Biochemist: The target is the ENTH domain of clathrin interactor EPSIN 1 from Arabidopsis thaliana: LKVLKVPEMEQKVLDATDNEPWGPHGTALAEIAQATKKFSECQMVMSVLWTRLSETGKDWRYVYKALAVIDYLISNGSERAVDEIIEHTYQISSLTSFEYVEPNGKDVGINVRKKAENIVALLNNKEKISEIR

The starting design is a 74-residue minibinder: QSLEEAIESIYRRVRKEFKRLGKIFQAKGREIGQKNYGDPKKVEERLERYRASIKNQMQLKIRIDINKELKKRQ

How does it sit on the target?

Structural biologist: Every structure and effect here comes from a computed prediction of the interface, with nothing measured. The binder has two helices, and the second makes most of the contacts. Its R49 and K61 form salt bridges with target E87 and E55, its S53 and Q57 hydrogen-bond to target H88 and Q91, and its L60 rests on target S47, V48 and T51. Further along, binder N67, L70 and K71 meet the target's N-terminal loop. From the first helix, binder F18 lies against target S54, and binder F25 against target Q91.

Biochemist: What happens when the binder takes the swaps F18H, F25T and K71I?

Structural biologist: Predicted binding is weaker, so the starting design remains the incumbent. I71 still touches target V3, but H18 and T25 give up the contacts that the phenylalanines make with target S54 and Q91. Losing two large nonpolar rings from the first helix is a plausible cause, though this mutant cannot separate the swaps.

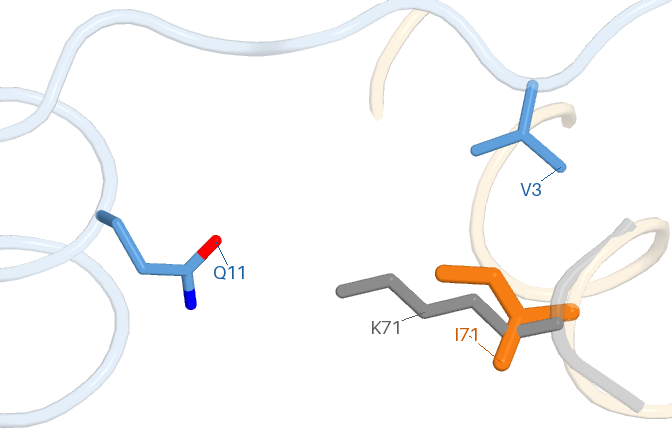
K71I is shown near target V3 and Q11, with the old side chain gray, the new one orange and target residues blue. In every panel, a dashed line is a polar contact in that particular model; the description keeps to bonds found in a majority of the models.

Biochemist: And Y11K, F25Y and N36R, all in the first helix?

Structural biologist: That mutant is predicted to bind more strongly and becomes the incumbent. Y25 keeps a ring against target Q91 and also reaches S94. Where N36 has no stable partner, the longer arginine hydrogen-bonds to target T89 and the backbone of I86. Position 11 makes no lasting contact either way, so the gain probably comes from 25, 36 or both.

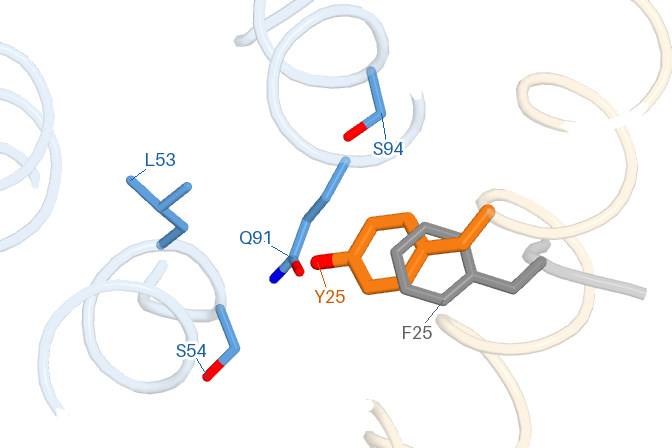
F25Y is shown with target L53, S54, Q91 and S94.

Biochemist: What about I32N, L70N and K71L?

Structural biologist: Predicted binding is far weaker, and the swaps are dropped. In the incumbent, I32 lies against target T89 and Y90, L70 against target L1 and V3, and K71 against that same valine. The mutant cannot be placed reliably, so its contacts are unknown. Polar asparagines may be poor substitutes for two hydrophobic side chains.

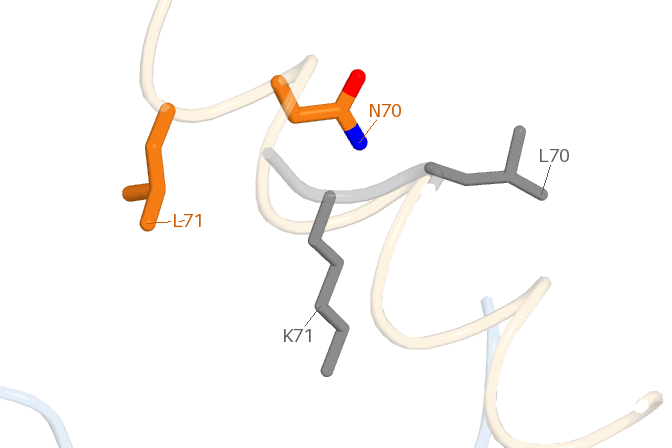
L70N and K71L are shown with the old binder laid onto the new pose.

Biochemist: How do Y25S, Y37L and L70V fare?

Structural biologist: They make modelled binding much weaker, and the incumbent stays. S25 only grazes target Y90 and Q91, L37 loses the tyrosine's faint contact with target E87, and V70 reaches target L1 but no longer V3. The salt bridge from binder R46 to target E87 also goes. Each swap shrinks a side chain, which probably leaves the interface less well filled.

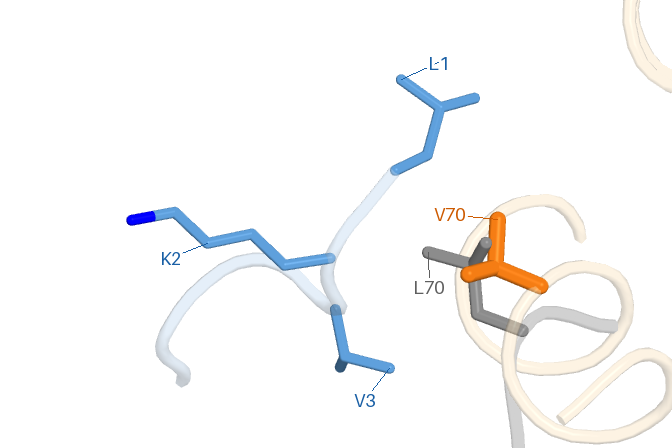
L70V is shown beside target L1, K2 and V3.

Biochemist: What do A27K, I32W and R36N do together?

Structural biologist: Predicted binding is about the same, and they are not kept. Position 27 has no stable partner before or after. W32 loses the packing against target T89 and Y90, and N36 loses the arginine's hydrogen bonds, while binder Y25 gains one to target Q91. The contacts don't readily explain why those losses cost so little.

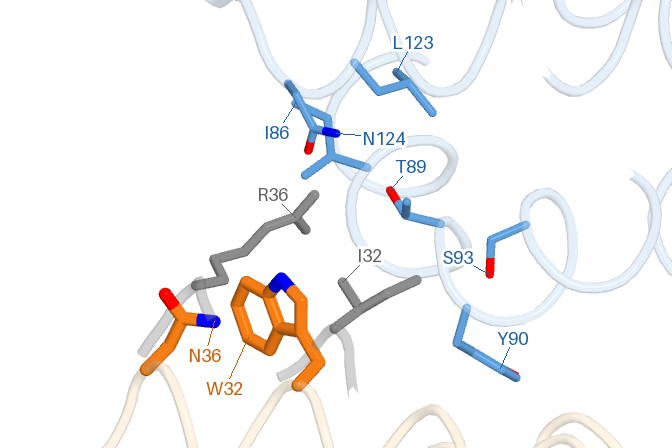
R36N and I32W are shown with target I86, T89, Y90, S93, L123 and N124.

Biochemist: And L47F, S53I and N67W in the second helix?

Structural biologist: Binding is predicted to be far weaker, so the incumbent holds. Its L47 has no regular contact, but its S53 hydrogen-bonds to target H88 and its N67 to the backbone of target L4. No trustworthy pose emerges for the mutant. My inference is that bulky replacements fit badly where small polar side chains make close hydrogen bonds.

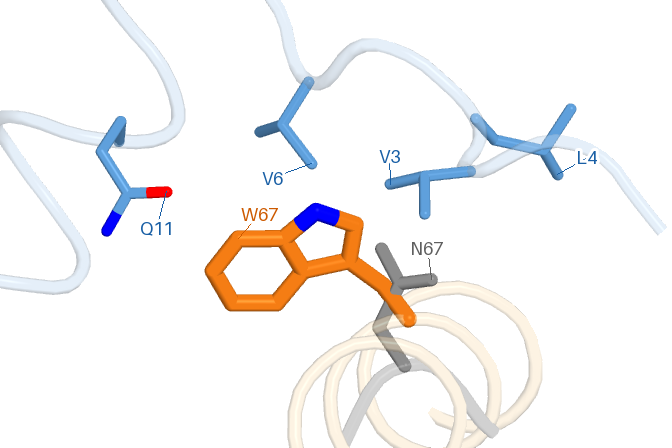
N67W is shown with target V3, L4, V6 and Q11.

Biochemist: What does K28H do alone?

Structural biologist: It weakens predicted binding, and lysine stays. From the first helix, K28 brushes target Y90, S93 and S94, while histidine brushes only Y90 and S93. Elsewhere, binder Y50 comes off target Y90 and binder I64 off target L14. With such light local contacts, the cost may come from a shift in how the binder sits.

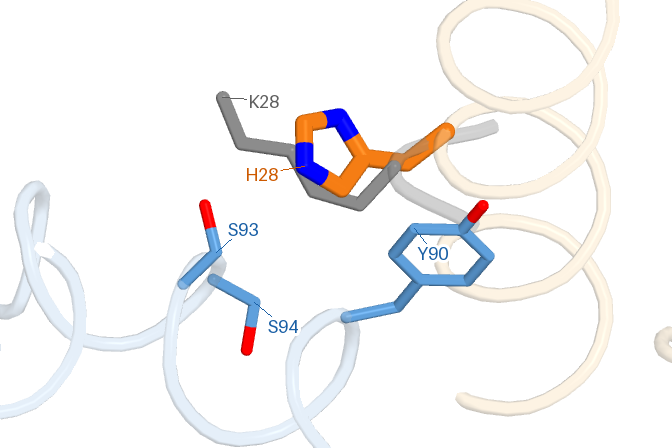
K28H is shown near target Y90, S93 and S94.

Biochemist: And Q34R, further along that helix?

Structural biologist: The prediction is weaker binding, so glutamine is retained. Neither side chain holds a contact with the target, and the only loss is binder L3 against target L1, far from the swap. The contacts offer no clear explanation.

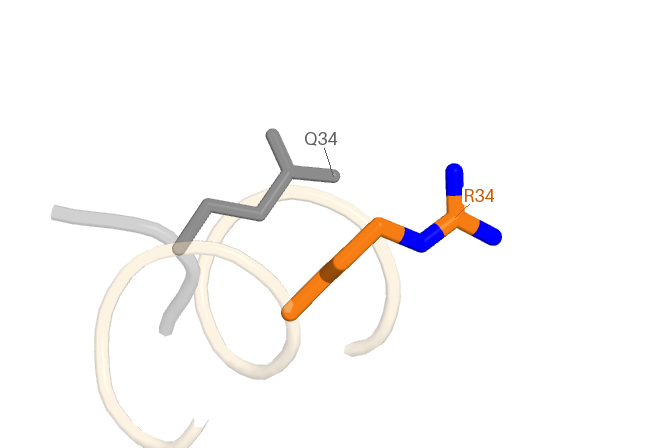
Q34R is shown with no target residue close enough to draw.

Biochemist: What comes of F18L?

Structural biologist: Computed binding is weaker, and F18 stays. The phenylalanine lies against target S54, at the end of a helix, whereas leucine only skims it. A new hydrogen bond from binder K68 to target Y62 does not rescue the mutant. Being hydrophobic seems insufficient here, and the ring's reach or flat face probably matters.

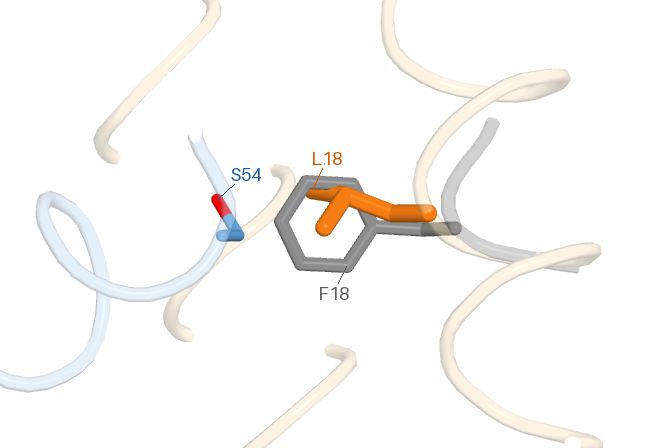
F18L is shown beside target S54.

Biochemist: Suppose F18S comes with K28L and I32L?

Structural biologist: This mutant has weaker predicted binding and is set aside. Both leucines rest on target Y90, but position 32 lets go of target T89, and the small S18 loses target S54. Binder R46 also parts from target E87. That fits a need for phenylalanine at 18, without isolating it.

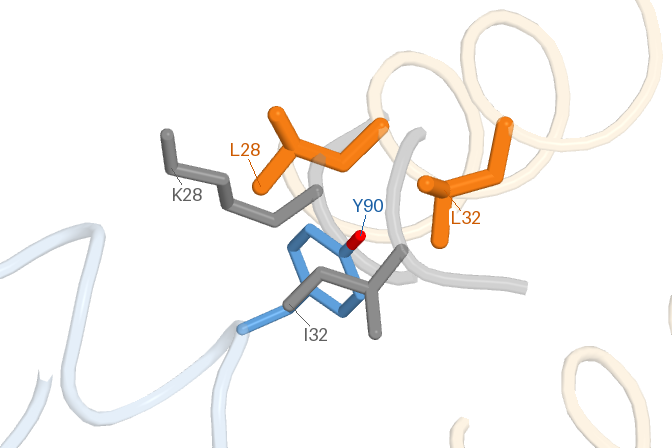
I32L and K28L are shown by target Y90, with the old binder laid onto the new pose.

Biochemist: How about R36V by itself?

Structural biologist: Predicted binding weakens, so arginine remains. Valine's short, nonpolar side chain cannot make the hydrogen bonds to target I86 and T89, and the contacts of binder R46 with target E87 and binder Y50 with target Y90 vanish too. The earlier mutant containing R36N loses the same hydrogen bonds at no apparent cost, so they may be only part of the reason.

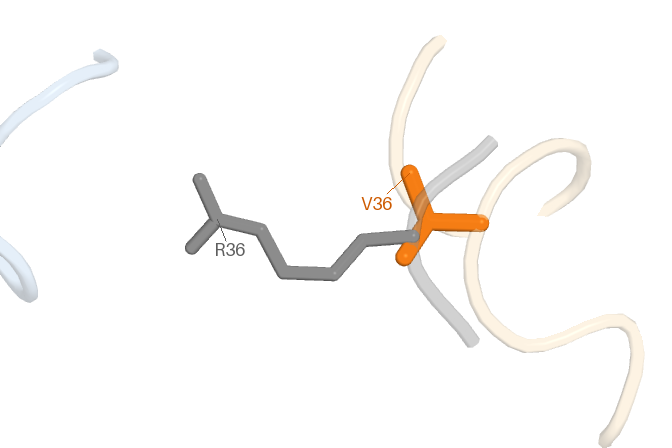
R36V is shown with the old binder superimposed on the new pose.

Biochemist: What about K71R, near the end of the second helix?

Structural biologist: Expected binding is weaker, and the swap is not adopted. Arginine keeps both the charge and the contact with target V3. Further away, some contacts form, but binder F18, I32 and S53 lose their interactions with target S54, Y90 and H88, respectively. Any effect looks indirect, since the local contact doesn't account for it.

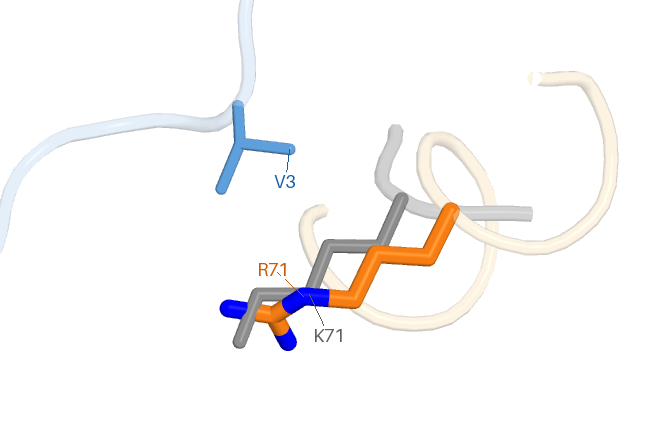
K71R is shown next to target V3.

Biochemist: And R46H, N67S and Q74V?

Structural biologist: Together they give weaker predicted binding, leaving the incumbent in place. H46 has a hydrogen bond to target E87 where arginine has a salt bridge. S67 loses target V3 and L4 and merely grazes V6. At the binder's tip, V74 loses glutamine's contact with target K2 and its hydrogen bond to the L1 backbone. A looser hold on that loop is one likely contributor.

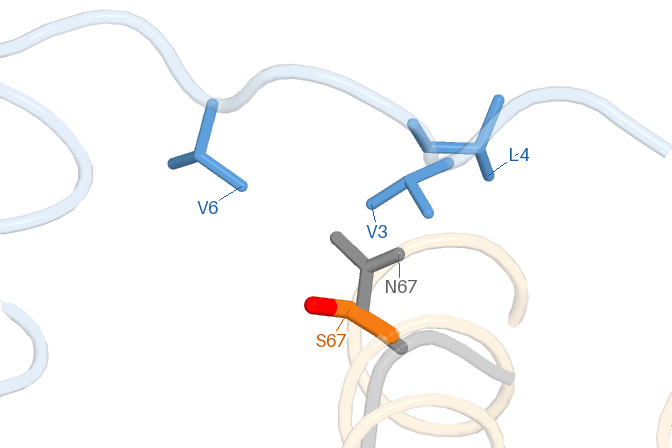
N67S is shown with target V3, L4 and V6.

Biochemist: What does E17K do in the first helix?

Structural biologist: Predicted binding is stronger, and this mutant takes over as the incumbent. The glutamate has no stable contact, whereas lysine donates a hydrogen bond to the backbone of target S54. Binder Y25 also gains one to target Q91. With target E55 next door, trading a negative charge for a positive one probably helps as well.

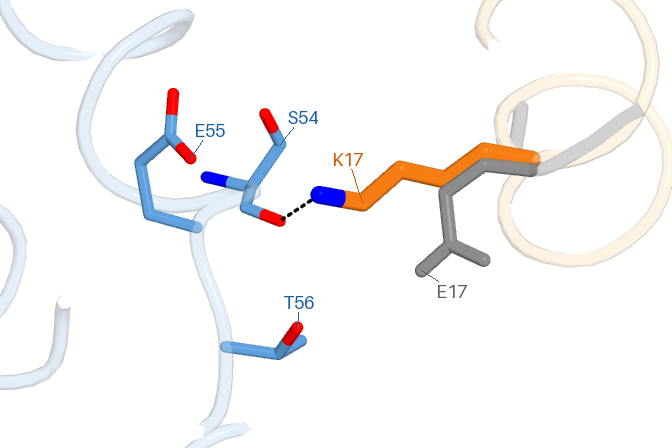
E17K is shown with target S54, E55 and T56.

Biochemist: And Y50V in the second?

Structural biologist: It makes predicted binding slightly stronger and is carried forward. Tyrosine lies against target E87 and Y90, while valine touches only Y90. A compact hydrophobic side chain apparently suffices, though the contacts don't show why it has the edge.

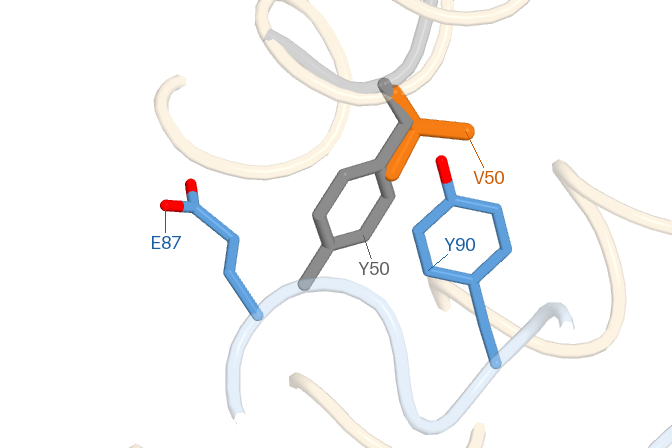
Y50V is shown beside target E87 and Y90.

Biochemist: How does a mutant with K17Q, K28L and L70F compare?

Structural biologist: Predicted binding hardly changes, so the incumbent stands. Q17 keeps the hydrogen bond to the target's S54 backbone but lacks the salt bridge that K17 now makes with target E55. L28 still rests on target Y90, and F70 covers target V3 and L4 instead of L1 and V3. These may all be workable substitutes, or gains and losses may cancel.

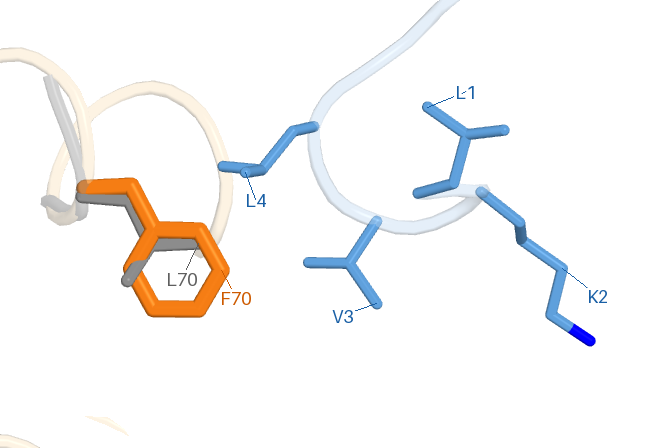
L70F is shown with target L1, K2, V3 and L4.

Biochemist: What about R49K, K71R and K72R?

Structural biologist: Modelled binding stays about level, and none is kept. K49 loses the salt bridge to target E87, although binder Y37 picks up a hydrogen bond there that may compensate. R71 still touches target V3, and position 72 has no stable partner either way. The cost of K71R therefore seems to depend on the surrounding sequence.

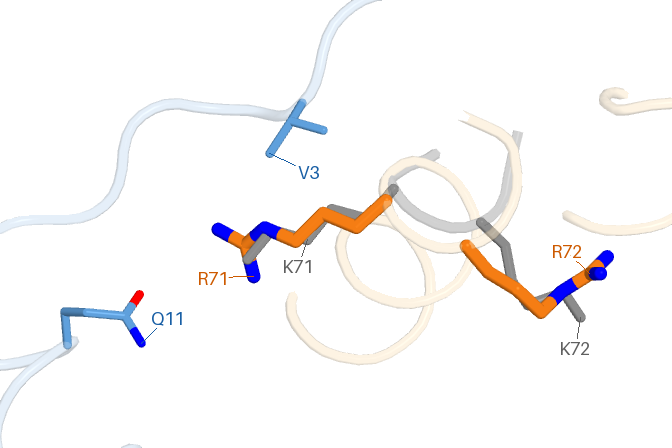
K71R and K72R are shown with target V3 and Q11.

Biochemist: Which design comes out best overall?

Structural biologist: The incumbent with Y11K, E17K, F25Y, N36R and Y50V. Its predicted binding is far stronger than the starting design's, and its interface is modelled with confidence. Its sequence is: QSLEEAIESIKRRVRKKFKRLGKIYQAKGREIGQKRYGDPKKVEERLERVRASIKNQMQLKIRIDINKELKKRQ

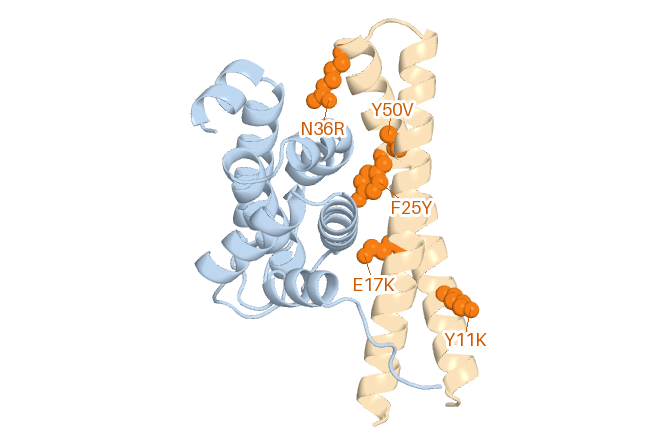
The whole final complex is shown with the target pale blue, the binder pale orange and side chains that differ from the start as orange spheres.

Biochemist: So what does this target want from a binder?

Structural biologist: On the first helix, the predictions favor phenylalanine at 18 against target S54, and a long hydrogen-bond donor at 17, such as lysine, that reaches the same residue's backbone. They favor an aromatic ring at 25 by target Q91, though that evidence comes from combined swaps, and arginine over valine at 36 near target I86 and T89.

On the second helix, the favored design offers R46 and R49 to target E87, K61 to target E55 and R63 to target E10. It has a compact V50 against target Y90, polar S53 and Q57 for target H88 and Q91, and hydrophobic L60 against target V48, although positions 57, 60, 61 and 63 are never varied. The target's N-terminal loop appears to suit asparagine at 67 for its backbone and a large hydrophobic residue at 70 for its side chains.

The predictions argue against giving up F18 or putting an acid at 17, and against combinations that shrink 25 and 70 or add bulk at 53 and 67. They also favor checking the whole interface after even a mild swap, since a residue can keep its own contact while distant ones slip.